Client: The target is a polymerase nucleotidyl transferase domain-containing protein from Alicyclobacillaceae.

Target sequence: MSTDEQQVIEKVVCQLVETLPIERIILFGSRARGDAGIDSDYDFLVIMDSDIKPSRRGLMARQKGLVPGVPMDFMVRTPEEWDRGFPLKKEITSEGKIVFERGDQSLARKDA

Starting minibinder: SEEIEKEIEEIAEIYLEKLKKLIEKGASSKELLKLYEKLVDVADKFLEEHKLEYMEPMDKALRRVMKEVRKEIERQNQ

Predicted complex (target, then binder):
Amino acid sequence: MSTDEQQVIEKVVCQLVETLPIERIILFGSRARGDAGIDSDYDFLVIMDSDIKPSRRGLMARQKGLVPGVPMDFMVRTPEEWDRGFPLKKEITSEGKIVFERGDQSLARKDA
Amino acid sequence: SEEIEKEIEEIAEIYLEKLKKLIEKGASSKELLKLYEKLVDVADKFLEEHKLEYMEPMDKALRRVMKEVRKEIERQNQ
Repeated sequence: MSTDEQQVIEKVVCQLVETLPIERIILFGSRARGDAGIDSDYDFLVIMDSDIKPSRRGLMARQKGLVPGVPMDFMVRTPEEWDRGFPLKKEITSEGKIVFERGDQSLARKDA
Repeated sequence: SEEIEKEIEEIAEIYLEKLKKLIEKGASSKELLKLYEKLVDVADKFLEEHKLEYMEPMDKALRRVMKEVRKEIERQNQ
């Protein structure tokens, strides 16, 4: 992961964590796999408690976490939804990188 | 089902065409985001009518349309 990519990720994390009750943020997709081109999206899964309908959560997360000029996409799941599972969970678990987890400094080392 | 997924894709295509028309008229980012909010309302109604929980095909469709909204908002900021 390049220094520029790390700076983008850190900015997204800071913006989300400052404004939302985030439990975990996982980078997935091509940026997590290491096969991204320069214009590839950053794909983030945000895990947090929420009373917002699932269909509206992506826009909310984008408004809080966006870095202007950088293509990125946001998916939001609650801890209960993560534990219960969903179709993409297996892919995200196998390729994803935890970029934030509340209260766990061991995960700040950027490995999943 | 395959039919449900096709209907979801058709909803997305309808809103992508509506988005294209708003862009051609010079719509503001606020107007583009309002169109997206209408899509979300339609998506929620579709799930309710079919007695479906929120699911990956719908999530993918919404993210696809948001991606095009994002591209236009970013273009306007240049």

Consultant: All structures and binding effects here are predictions drawn from modelled interfaces, not measurements.

Client: What does the binder change E56Q do to binding?

Consultant: Predicted binding becomes far weaker. In the starting design, E56 in helix 3 rests against the target's P87 and L88. With glutamine, the model finds no convincing way to dock the binder. The side chains are nearly the same shape, so the lost negative charge is the likely cause. The starting design remains the parent sequence.

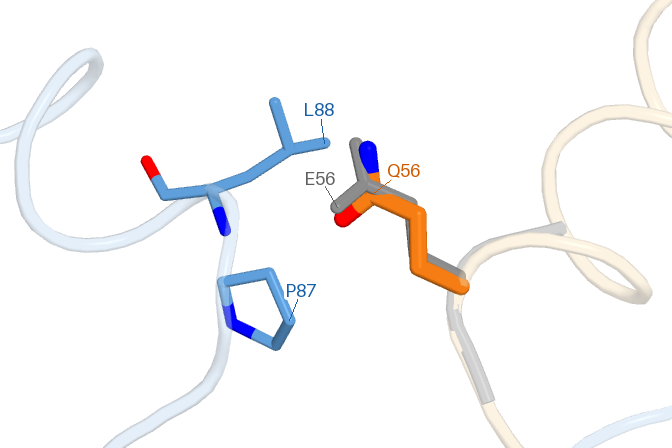
Binder change E56Q near target P87 and L88, with the old side chain gray, the new one orange and target residues blue. The close-ups each come from a single predicted structure, whose polar contacts are dashed; the discussion ignores those that don't recur across predictions.

Client: Is complex formation favoured or disfavoured by V40I together with R70Q?

Consultant: Favoured, in the prediction, and this candidate becomes the parent sequence. In helix 2, V40 lies against the target's S55 and R56; the larger isoleucine also reaches target L59, as the binder's E37 now does. In helix 3, R70 forms a salt bridge with target D41 and touches P71, but it presses against the target's equally positive R62. Glutamine gives up those contacts for a hydrogen bond to R62. Fuller packing and relief of repulsion are both plausible, and neither change can be credited alone.

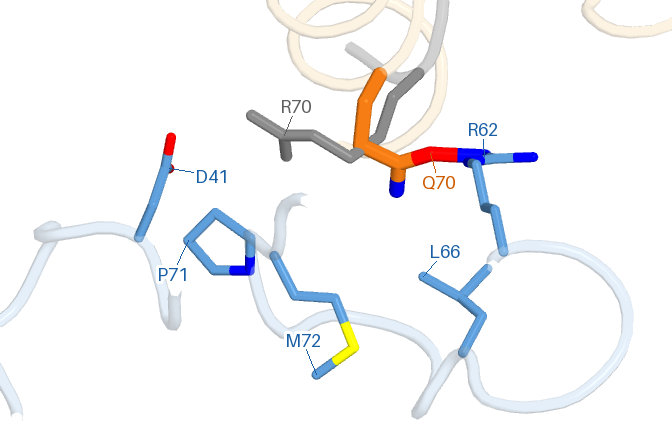
Binder change R70Q with target D41, R62, L66, P71 and M72.

Client: With D59S and M66K, does binding go down?

Consultant: Yes, predicted binding drops sharply, and no reliable complex emerges. In the parent sequence, helix 3 uses D59 for a salt bridge with target R77 and M66 to pack against target R62. Serine lacks the charge for that bridge, while lysine would bring a positive charge up to an arginine. Either could be responsible, and both changes are dropped.

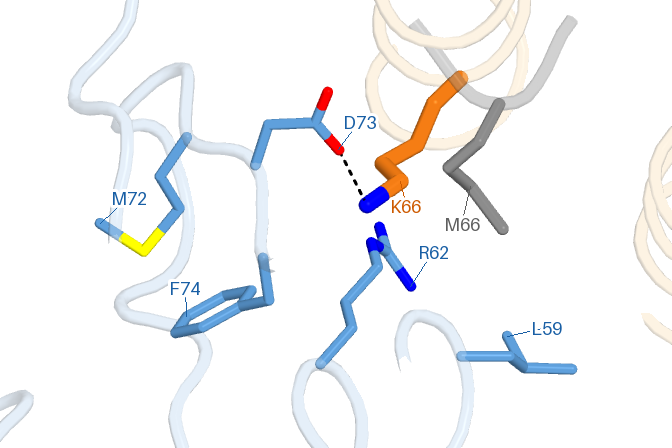
Binder change M66K with target L59, R62, M72, D73 and F74.

Client: True or false: with Y54S and E56F, the binder no longer binds as well as the parent sequence.

Consultant: True, it is predicted to bind far less well, with no dependable placement on the target. Y54, in the loop before helix 3, covers the target's P54 and S55, a surface serine is probably too small to match. E56 here touches target P87 and pairs with R77, which phenylalanine cannot do by charge. The result fits a need for an acid at 56, although the two changes cannot be separated. Neither is kept.

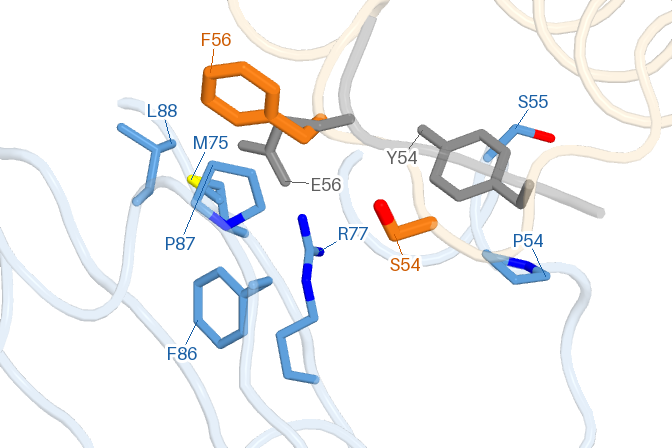
Binder changes E56F and Y54S with target P54, S55, M75, R77, F86, P87 and L88.

Client: Should I prioritise M66Y when choosing which binders to make?

Consultant: No, predicted binding falls, so methionine stays. M66 leans on the target's R62. Tyrosine keeps that contact and adds target L59, while the binder's Q70 picks up target L66. Those gains do not explain the decline; perhaps a rigid ring fits here less comfortably than a flexible chain.

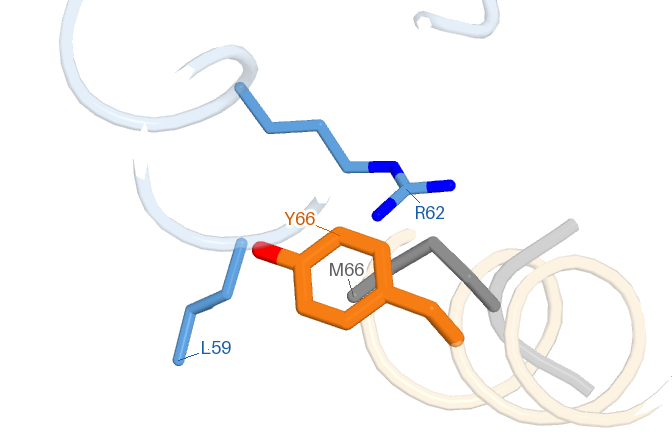
Binder change M66Y with target L59 and R62.

Client: Is R63N affinity-enhancing, affinity-reducing or affinity-neutral?

Consultant: Affinity-reducing, as modelled. From helix 3, R63 makes a salt bridge with D73 and lies against M75, both in target strands. The shorter, neutral asparagine only packs on D73. Contacts also shift elsewhere: the binder's E37 and D44 pair with target R56 and its L47 meets target S55, but E37 leaves target L59 and Y54 leaves target P54 and S55. Arginine's reach and charge seem to help seat the binder, and it is retained.

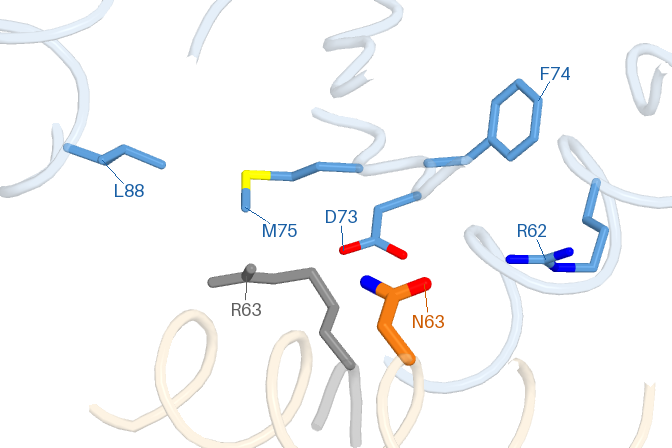
Binder change R63N with target R62, D73, F74, M75 and L88.

Client: What consequence does E74N have for binding?

Consultant: Binding is predicted to become much stronger. In the parent sequence E74, near the end of helix 3, simply touches G69 in a target loop. Asparagine keeps that contact and hydrogen-bonds to the G69 backbone, and the binder's Q70 settles against target L66. A short, neutral amide probably suits this exposed backbone better than a long acid. The hydrogen bond may not be the whole story, since E74 makes one too in the starting design. This candidate is the new parent sequence.

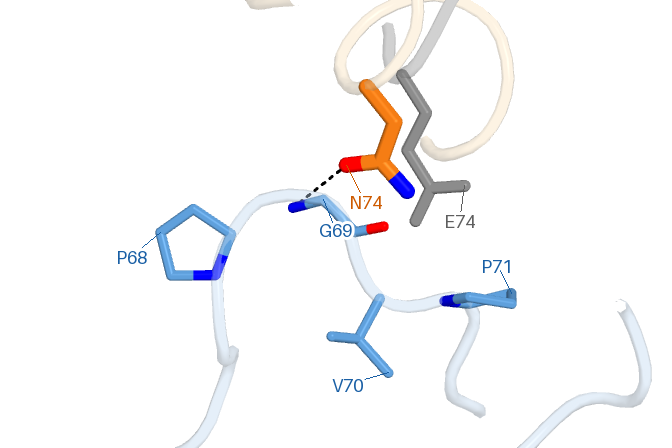
Binder change E74N with target P68, G69, V70 and P71.

Client: Does E56K favour or disfavour the complex?

Consultant: It strongly disfavours it in the prediction, so glutamate stays. E56 sits against the target's P87, whereas the lysine candidate has no trustworthy bound arrangement. Reversing the charge near target R77 would plausibly turn attraction into repulsion.

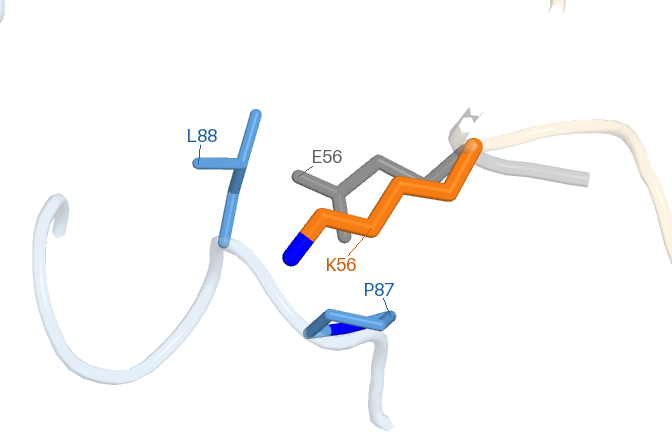
Binder change E56K with target P87 and L88.

Client: And after E56D, is binding going down?

Consultant: No, predicted binding stays about level. Aspartate preserves the glutamate's contact with target P87 and forms a salt bridge with target R77. A shorter acid is tolerated where a neutral look-alike is not, suggesting that charge matters more than length. With no clear gain, the parent sequence keeps E56.

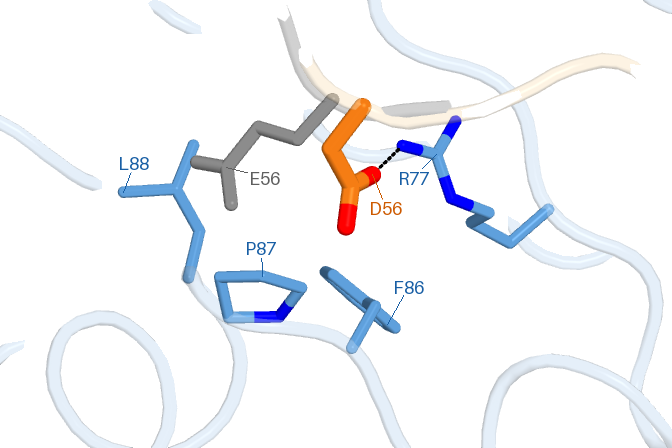
Binder change E56D with target R77, F86, P87 and L88.

Client: True or false: K67N leaves the binder binding less well than the parent sequence.

Consultant: True, weaker binding is expected. K67 in helix 3 only grazes the target's D41, and asparagine makes a hydrogen bond to it, so the contacts alone do not account for the loss. Lysine's positive charge may be useful near the target's acidic D41 and D73 even without a close pairing. K67 is kept.

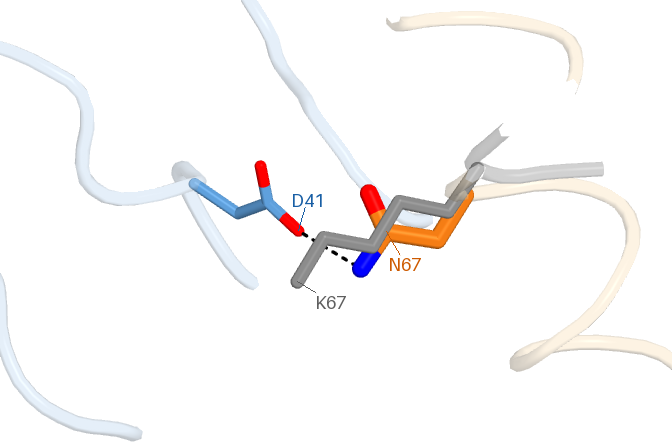
Binder change K67N with target D41.

Client: Should E56M be a priority?

Consultant: No, computed binding falls steeply. The contact of E56 with target P87 might suggest a place for a hydrophobic side chain, yet methionine yields no credible docked structure. Like the other non-acidic replacements, it offers nothing to balance target R77. The parent sequence stands.

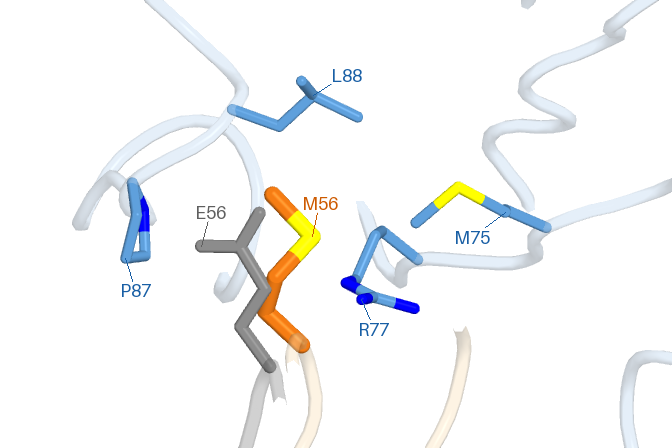
Binder change E56M with target M75, R77, P87 and L88.

Client: How would you categorise the effect of Q70V on affinity?

Consultant: As affinity-reducing, by prediction. Q70 hydrogen-bonds to the target's R62 and packs against its L66. Valine merely touches R62, having neither a polar tip nor the same reach. This single change suggests that glutamine contributes something beyond being uncharged, and it stays.

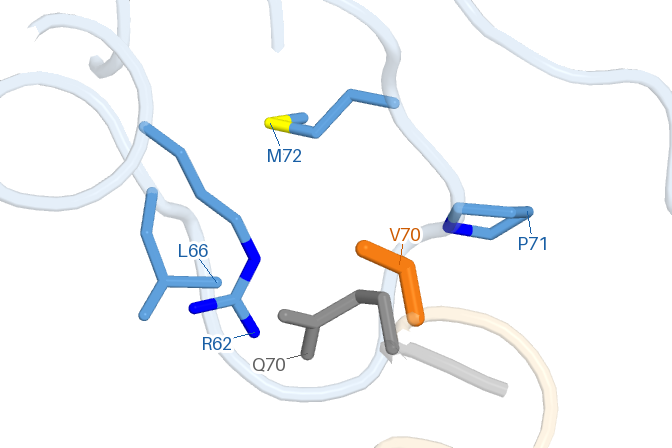
Binder change Q70V with target R62, L66, P71 and M72.

Client: What happens to binding with R63E plus N74Y?

Consultant: It becomes far weaker in the model, which cannot place the binder with confidence. R63 pairs with target D73 and packs on M75; glutamate would set acid against acid. N74 hydrogen-bonds to the backbone of target G69, where tyrosine may be too bulky. The damage cannot be assigned to one change, and neither goes forward.

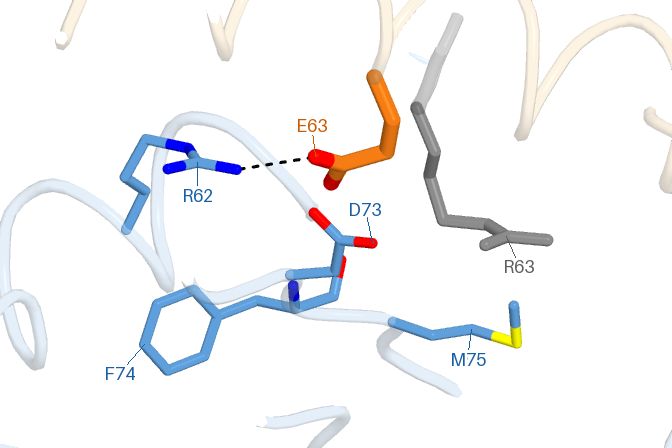
Binder change R63E with target R62, D73, F74 and M75.

Client: Is complex formation favoured or disfavoured by E37D?

Consultant: Disfavoured, according to the prediction. E37 in helix 2 packs against the target's L59. Aspartate, one carbon shorter, loses that contact and forms a salt bridge with target R56 instead. An exposed ion pair may not repay the lost packing, so the parent sequence retains E37.

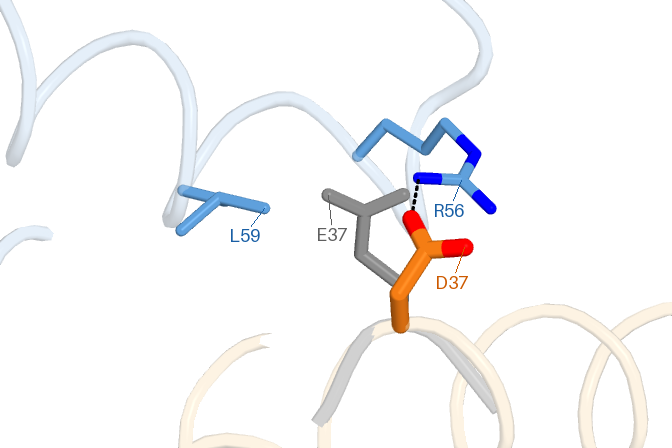
Binder change E37D with target R56 and L59.

Client: Does binding go down with Q70K and I73V?

Consultant: Yes, by a large predicted margin. Lysine gains a salt bridge with target D41 and a hydrogen bond to the backbone of target M72, but gives up glutamine's contacts with target R62 and L66. Position 73, also in helix 3, just brushes R62 as either isoleucine or valine. The binder's D44 also loses its salt bridge with target K53, and N74 no longer packs on target G69. Returning a positive charge to the vicinity of R62 is a reasonable suspect, though I73V may contribute. Both changes are discarded.

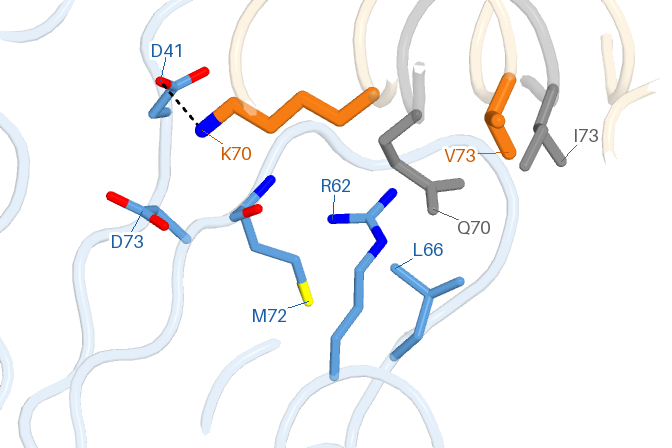
Binder changes Q70K and I73V with target D41, R62, L66, M72 and D73.

Client: True or false: with M55N, the binder no longer binds as well as the parent sequence.

Consultant: False, it is predicted to bind better, and the change is kept. Position 55 lies in the binder's loop between Y54 and E56, and neither methionine nor asparagine makes a lasting contact with the target. Contacts therefore do not explain the gain. Asparagine might steady the turn into helix 3, but that is conjecture.

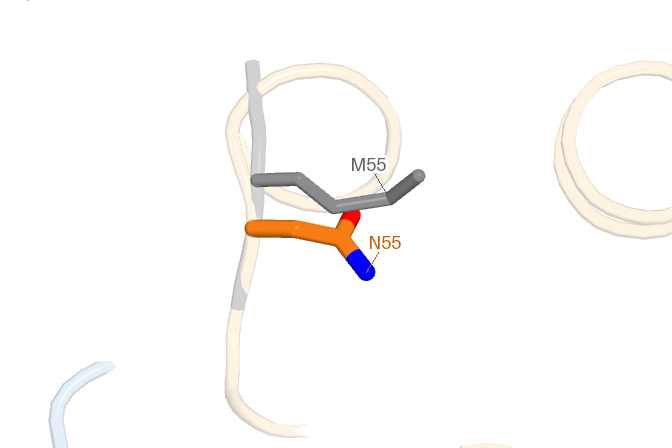
Binder change M55N, with no target residue close enough to be drawn.

Client: Which design is best overall?

Consultant: That last candidate, carrying V40I, M55N, R70Q and E74N. Its interface is modelled with confidence, and it is predicted to bind far better than the starting design.

Its sequence is: SEEIEKEIEEIAEIYLEKLKKLIEKGASSKELLKLYEKLIDVADKFLEEHKLEYNEPMDKALRRVMKEVQKEINRQNQ

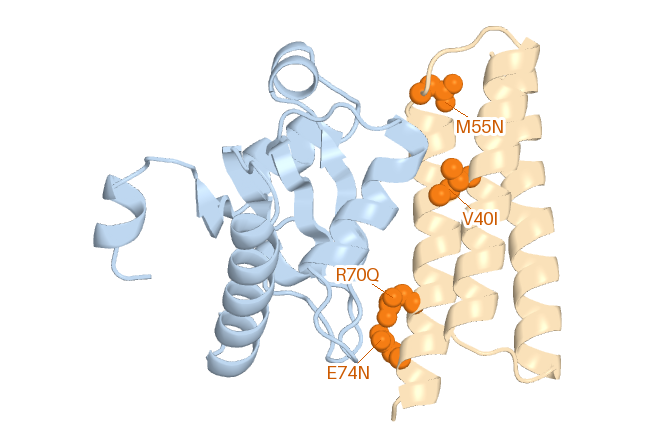
The whole final complex, with the target pale blue, the binder pale orange and the side chains that differ from the start shown as orange spheres.

Client: What does this target want from a binder?

Consultant: The predictions favour matched charges along helix 3. Binder position 56 needs an acid, glutamate or aspartate, beside target R77 and P87, and the binder's D59 also pairs with R77. Long, positive side chains suit 63 and 67, which in the final model form salt bridges with target D73 and, for K67, with D41 too. Further along, neutral amides are preferred: glutamine at 70 for target R62 and L66, and asparagine at 74 for the backbone of target G69. Methionine at 66 does better against R62 than tyrosine.

Target residues K53 to L59 are met by the binder's E37, I40, D44, Y54 and L62. Of these, only E37 is tested alone, and the longer acid is preferred. Asparagine is favoured at binder position 55, away from the target.

The predictions argue against losing the acid at 56, putting asparagine at 63 or 67, or using valine at 70. Less certainly, they discourage positive charge near target R62. They also warn against trusting a new contact on its own, since several candidates gain a salt bridge or hydrogen bond and are still predicted to bind less well.